Q: A phenylalanine on a target loop, met by side chains from two binder helices, marks this site on a helix-turn-helix transcriptional regulator from Cyanobacteriota.

The target is: MSSPYGLGRPKKFQPQETNSPLKKFRLAAKLTQEQLAQEIGVAVSTIRRWEKGQAEPTMTVAQMKSFCRAIKRDFEELPNSLLP

The starting minibinder, of 93 residues, is: SNKELVKEIDYYLNLALKAKNDKELLSYLSIILGYIDEVDIDSYSEKTQDLFDDLNDALYISAMAIQKKEEPFEEAIKKIKKAKKILEKILKQ

Co-folded model of the target and the binder:
């Protein structure tokens, strides 16, 4: 079905491409930025900036434990950098 | 144009709200996500860019859950209603 506005039909659903390891982990866990922020205990704007590469992710040990639990990954599964 | 793309997103989001099953809903969501990917989001204010990110995330997470049969249809529709509210905010920008 095409709309009255005449644009073509986009491609079939595909996994979302991103350069952000943080966004990749978050989406794989089916978390919104707000949900992840709540799990770690940071502002949602902090998650947004981390995923955009506008600030380097920094977390306390407690926050890192919460992050790993939220994304369902062991700490050892993380890359050396979460920057995009 | 961004204006045309947003109109297409709105059109298909309204159809998604009326979808009768997972297959139909997933088809509409895939179309909407494709149009969002074509929007020149960087041309908008930072506030509006955040709204597009929220919209994209809500729809993408719902589509994943539907595709993997991890979410009842009624719960998926509730998420699409929340996505519509985000789009309404974008339209007011």
């Amino acid at each position: 079905m095409s709309s009255p506005y005449g644009l073509g039909r986009p491609k079939k659903f595909q996994p979302q491409e991103t350069n952000s390891p943080l966004k990749k982990f978050r989406l794989a866990a089916k978390l919104t930025q707000e949900q992840l922020a709540q799990e770690i205990g940071v502002a949602v704007s902090t998650i947004r900036r981390w995923e955009k590469g506008q600030a380097e992710p920094t977390m306390t040990v407690a926050q890192m434990k919460s992050f790993c639990r939220a994304i369902k990954r062991d700490f050892e599964e993380l890359p050396n950098s979460l920057l995009p | 144009s961004n204006k045309e793309l947003v109109k297409e997103i709105d059109y298909y989001l309204n159809l998604a709200l009326k979808a009768k099953n997972d297959k139909e809903l997933l088809s509409y969501l895939s179309i909407i996500l494709g149009y969002i990917d074509e929007v020149d989001i960087d041309s908008y204010s930072e506030k509006t860019q955040d709204l597009f990110d929220d919209l994209n995330d809500a729809l993408y997470i719902s589509a994943m859950a539907i595709q993997k049969k991890e979410e009842p249809f009624e719960e998926a529709i509730k998420k699409i209603k929340k996505a519509k509210k985000i789009l309404e905010k974008i339209l007011k920008q």

How are its mutations judged?

A: Each trial is compared with the baseline, the best design so far. Every structure and outcome here is computed, not measured.

Q: What does Glu8Ile do in the binder's first helix?

A: It ranks lower. Glu8 hydrogen-bonds to target Ser3 and the Leu7 backbone while resting against Tyr5 and Leu7. Isoleucine cannot make those bonds, a plausible cause, but the variant's placement is too uncertain to tell.

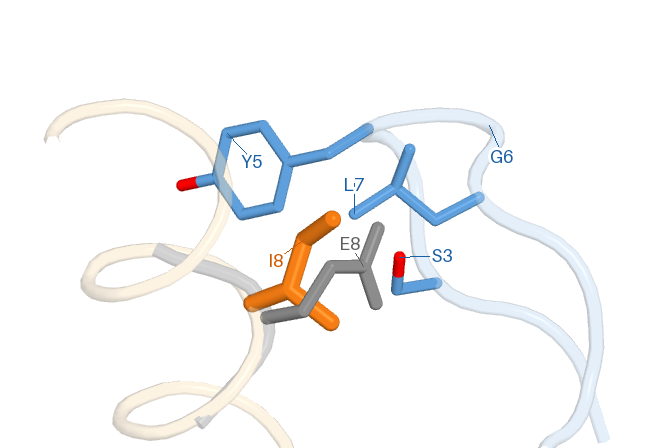
Glu8Ile is overlaid on the earlier pose by target Ser3, Tyr5 and Leu7, with the old side chain gray, the new orange and target residues blue. Here and below, any dashes link polar atoms that lie close in one sampled model; the description keeps to bonds found in a majority of the models.

Q: And Ala65Val, in the third helix?

A: This is inferior by the score. Alanine only grazes target Lys30. Branched valine may crowd that spot or suit the helix less, though no reliable pose emerges to show it.

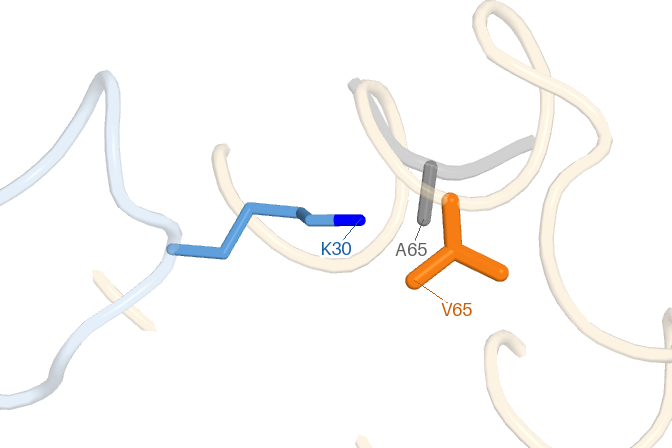
Ala65Val is shown beside target Lys30.

Q: What about Lys68Asp, further along that helix?

A: It is predicted to bind far more tightly and becomes the baseline. Lysine has no lasting target contact, whereas aspartate forms a salt bridge with target Lys30, probably turning repulsion into attraction. Binder Ser30 also gains a hydrogen bond to the backbone of target Phe13, the loop phenylalanine, and binder Asp57 now meets target Leu27.

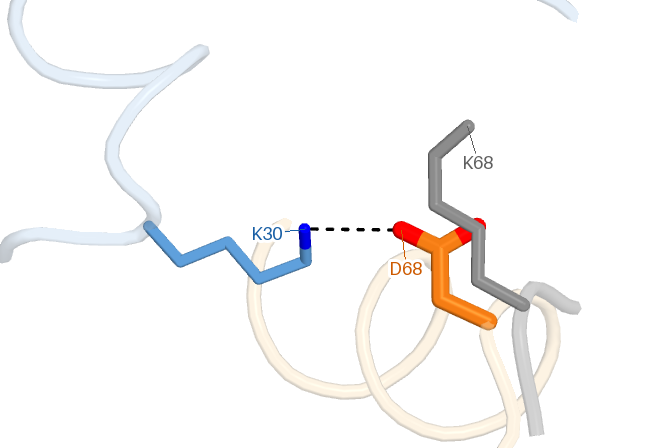
Lys68Asp is shown beside target Lys30.

Q: How does the neighboring Gln67Ser fare?

A: It ranks lower. Glutamine lies against target Phe13, which serine seems too short to reach. The hydrogen bond from binder Ser30 goes too.

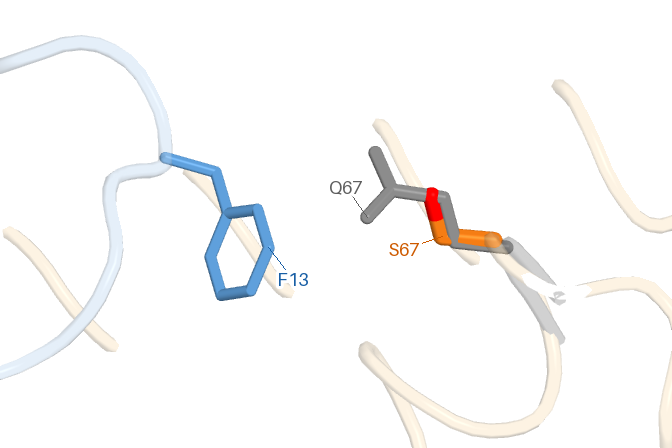
Gln67Ser appears with target Phe13.

Q: What comes of Asp10Glu/Ala58Glu, in the first and third helices?

A: The pair is superior by the score, and both are kept. Position 10 has no steady target contact either way. Glu58 brushes target Thr32, unlike alanine, and binder Lys82 gains a salt bridge to target Glu34. Neither mutation can be credited alone.

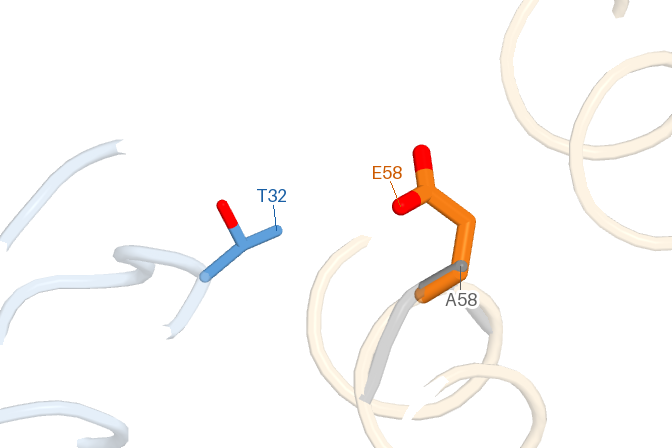
Ala58Glu appears with target Thr32.

Q: And Tyr35Arg, in the second helix?

A: Predicted binding is much weaker. In the baseline, tyrosine leans on target Leu7 and hydrogen-bonds to its backbone, while arginine finds no stable partner. Binder Glu8, Tyr11 and Tyr12 also lose contacts with target Ser3, suggesting that the ring helps seat the target's N-terminal stretch.

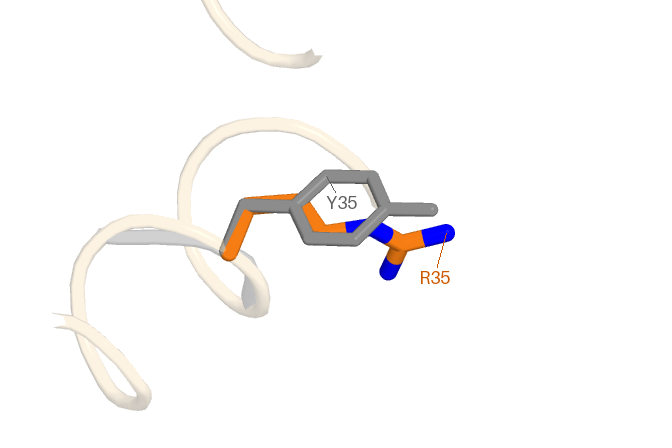
Tyr35Arg is shown with the old binder overlaid on the new pose.

Q: What happens with Met64Glu, in the third helix?

A: It ranks far lower. Methionine touches target Phe13, Leu27 and Lys30. Glutamate loses Leu27, and binder Ser30 lets go of target Phe13. Even with a lysine nearby, this patch appears to prefer a nonpolar side chain.

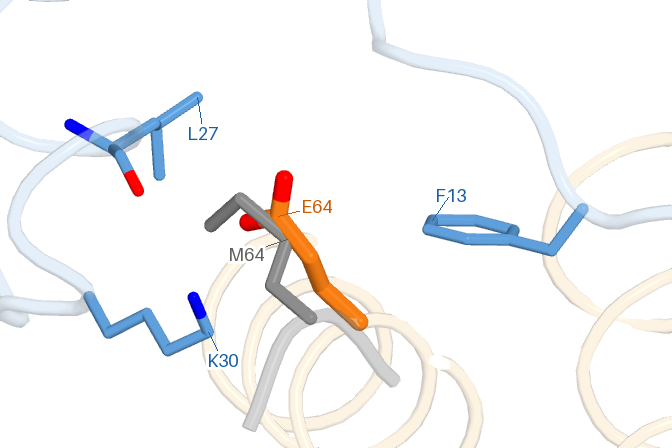
Met64Glu sits among target Phe13, Leu27 and Lys30.

Q: Does Gln49Asp, early in that helix, matter?

A: The ranking is about the same, so the baseline stays. Neither residue holds a target contact. Binder Asp50 gains a salt bridge to target Arg48, without evident benefit.

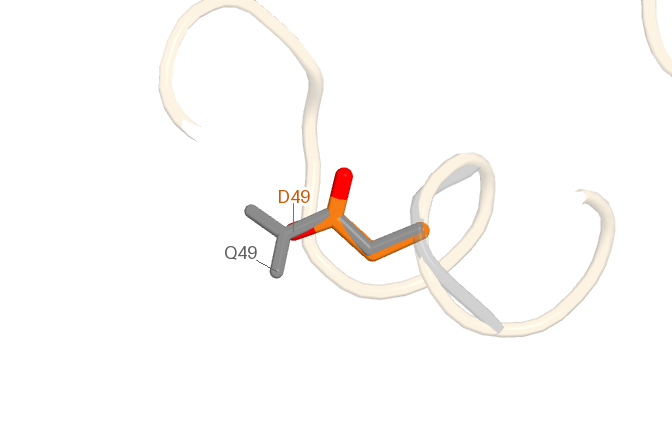
Gln49Asp is shown with no target residue close enough to draw.

Q: What about Ile61Leu, in the same helix?

A: It is far inferior by the score. Both isomers contact target Leu27, Lys30, Leu31 and Thr32, so the immediate partners do not explain the drop. Elsewhere, binder Asp50 gains target Arg48, but binder Glu46 and Asp57 lose target Lys52 and Leu27, respectively. The altered branching may shift how the helix sits.

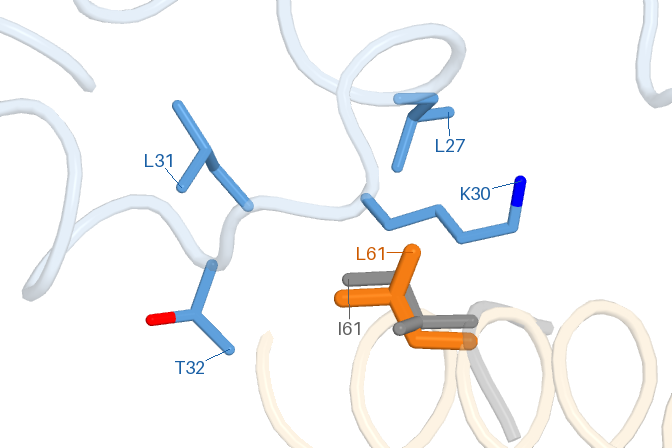
Ile61Leu sits among target Leu27, Lys30, Leu31 and Thr32.

Q: How does Met64Lys compare with the baseline?

A: It is predicted to bind far more weakly. Lysine retains contact with target Lys30, a like charge, but loses target Phe13 and Leu27. With either charge faring badly here, methionine's nonpolar character probably matters.

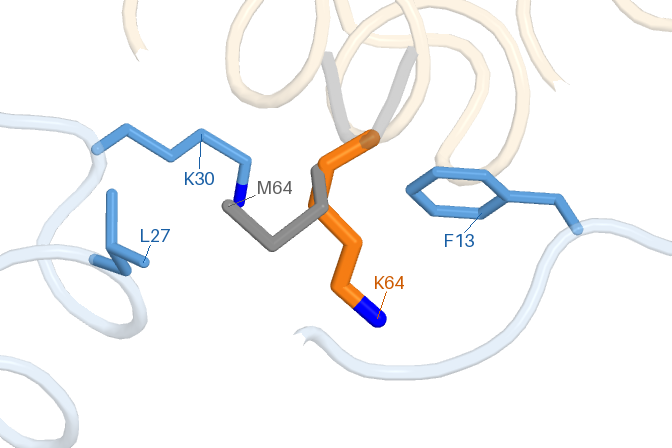
Met64Lys is drawn with target Phe13, Leu27 and Lys30.

Q: And Ser30Phe, in the second helix?

A: That ranks lower. Serine fits against target Lys12 and Phe13 and bonds to the latter's backbone; phenylalanine keeps only the Phe13 packing. Binder Tyr60 also loses contacts with target Pro15 and Gln16, and binder Ala63 with target Phe13, as though the bulk displaces the loop.

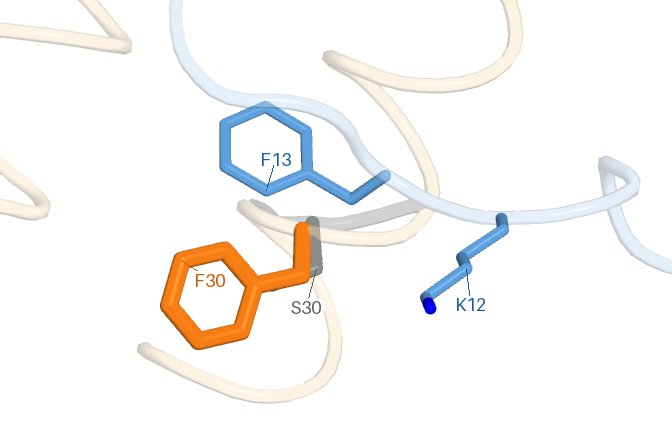
Ser30Phe is drawn with target Lys12 and Phe13.

Q: What does Leu26Phe do, one turn earlier?

A: It ranks higher and joins the baseline. Both side chains touch target Phe13, and the aromatic ring may offer a better-matched surface, though no new partner appears. The gain comes despite the loss of binder Ser30's hydrogen bond.

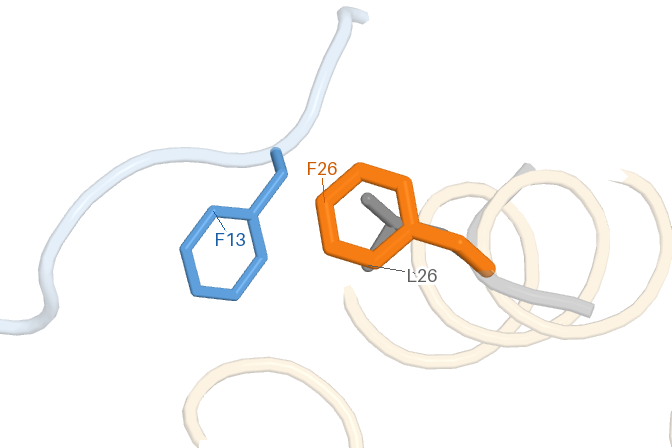
Leu26Phe is shown beside target Phe13.

Q: What about Glu58Leu, in the third helix?

A: Predicted binding is essentially unchanged, and Glu58 stays. Either residue just skims target Thr32, so a negative charge seems unnecessary here.

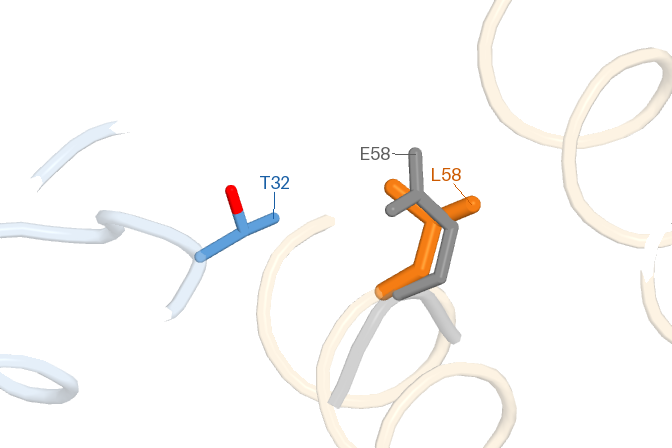
Glu58Leu is shown beside target Thr32.

Q: How does Glu8Phe/Glu46Asn, in the first and third helices, turn out?

A: The pair ranks far lower. Phe8 keeps none of glutamate's contacts with target Ser3, Tyr5 and Leu7, and Asn46 gives up the salt bridge to target Lys52. Binder Tyr11 and Tyr12 also lose some hold on the target's N-terminal stretch. Either mutation, or both, could be responsible.

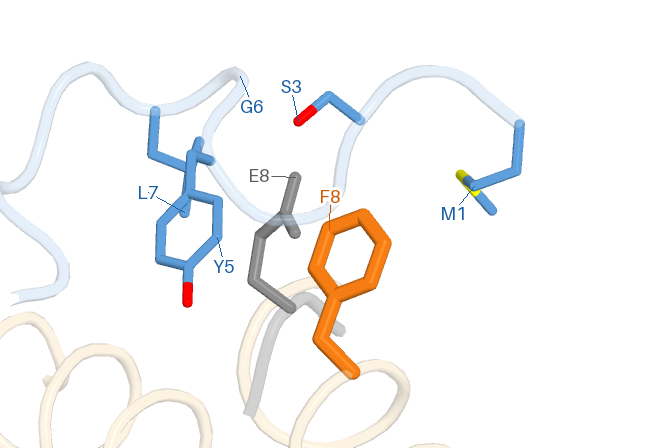
Glu8Phe appears with target Met1, Ser3, Tyr5 and Leu7.

Q: And Ser30Trp?

A: By the score, it is far inferior. Tryptophan still touches target Phe13, but binder Phe26 no longer does, and binder Asp57 and Tyr60 lose target Leu27 and Pro15, respectively. New contacts from binder Glu38 to target Pro10 and Lys11 do not compensate. Since this baseline already lacks serine's hydrogen bond, crowding is the likelier cause.

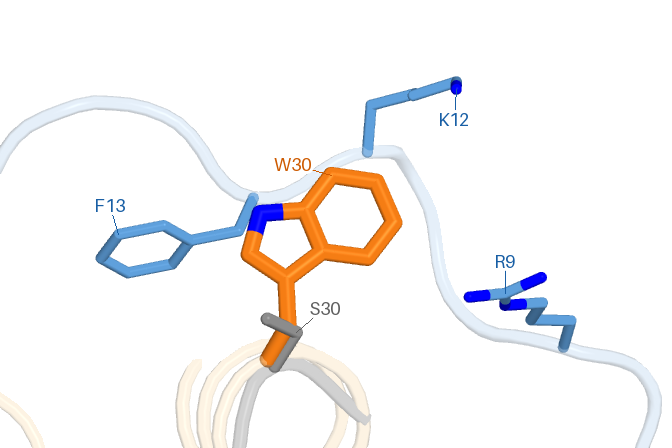
Ser30Trp appears with target Arg9, Lys12 and Phe13.

Q: What follows from Leu5Ile, in the first helix?

A: It ranks about level and is not kept. Leucine rests on target Leu7, while isoleucine hardly reaches it, so some looseness seems tolerable.

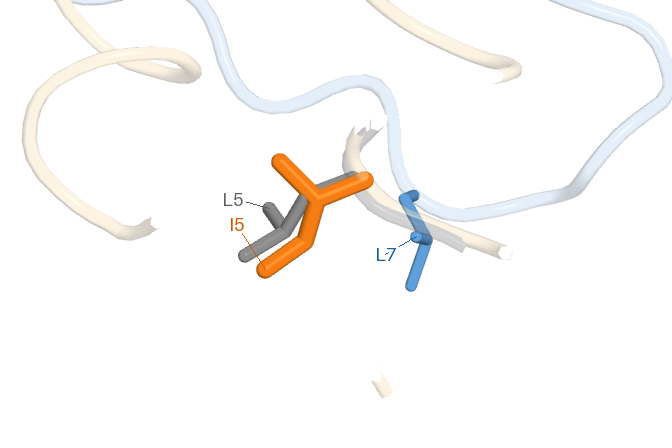
Leu5Ile is drawn with target Leu7.

Q: And Asp50Ala, in the third helix?

A: Weaker binding is predicted. Aspartate lies against target Arg48 and pairs with target Lys52, and alanine does neither. Binder Glu46 loses its own bridge to that lysine, and binder Asp57 leaves target Leu27. The acid probably helps hold the helix against this basic patch.

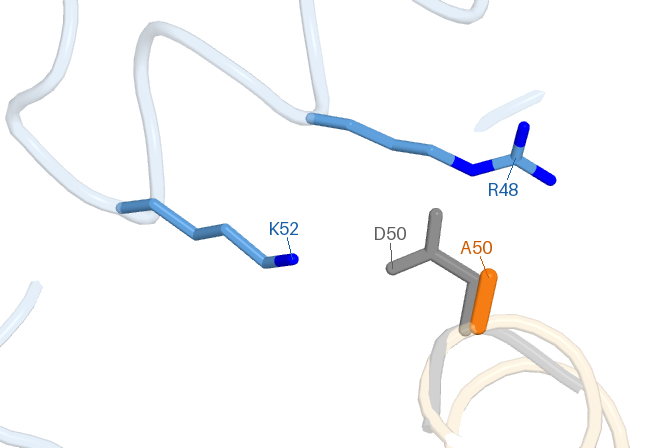
Asp50Ala is drawn with target Arg48 and Lys52.

Q: Which design is best overall?

A: The one carrying Asp10Glu/Leu26Phe/Ala58Glu/Lys68Asp. It ranks far higher than the start, with a confidently predicted interface.

Its sequence is: SNKELVKEIEYYLNLALKAKNDKELFSYLSIILGYIDEVDIDSYSEKTQDLFDDLNDELYISAMAIQDKEEPFEEAIKKIKKAKKILEKILKQ

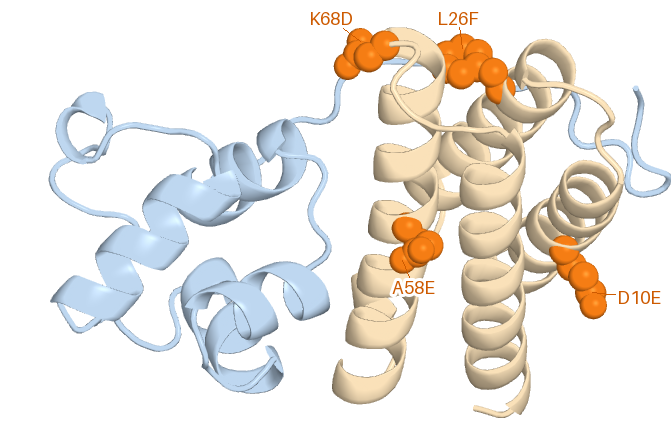
The final complex has the target in pale blue, the binder in pale orange and side chains that differ from the start as orange spheres.

Q: What does this target want from a binder?

A: Around target Phe13, the predictions favor an aromatic ring at binder position 26, a small residue at 30 and glutamine's reach at 67. Binder Tyr60 also spans this loop, though no trial tests it. Against target Leu27 and Lys30, they favor nonpolar side chains of a particular shape, the binder's Ile61 and Met64, with alanine kept at 65.

Acids suit the target's basic residues, most clearly binder Asp68 facing target Lys30, and also binder Asp50 facing target Arg48 and Lys52. Along the target's N-terminal stretch, binder Glu8 and Tyr35 combine packing with hydrogen bonds to the backbone, alongside the untested Tyr11 and Tyr12.

Binder positions 5, 49 and 58 tolerate the substitutions tried. The predictions argue against large rings at 30, either charge at 64, leucine at 61, lysine at 68, arginine at 35, and trading the acids at 8 or 50 for nonpolar residues.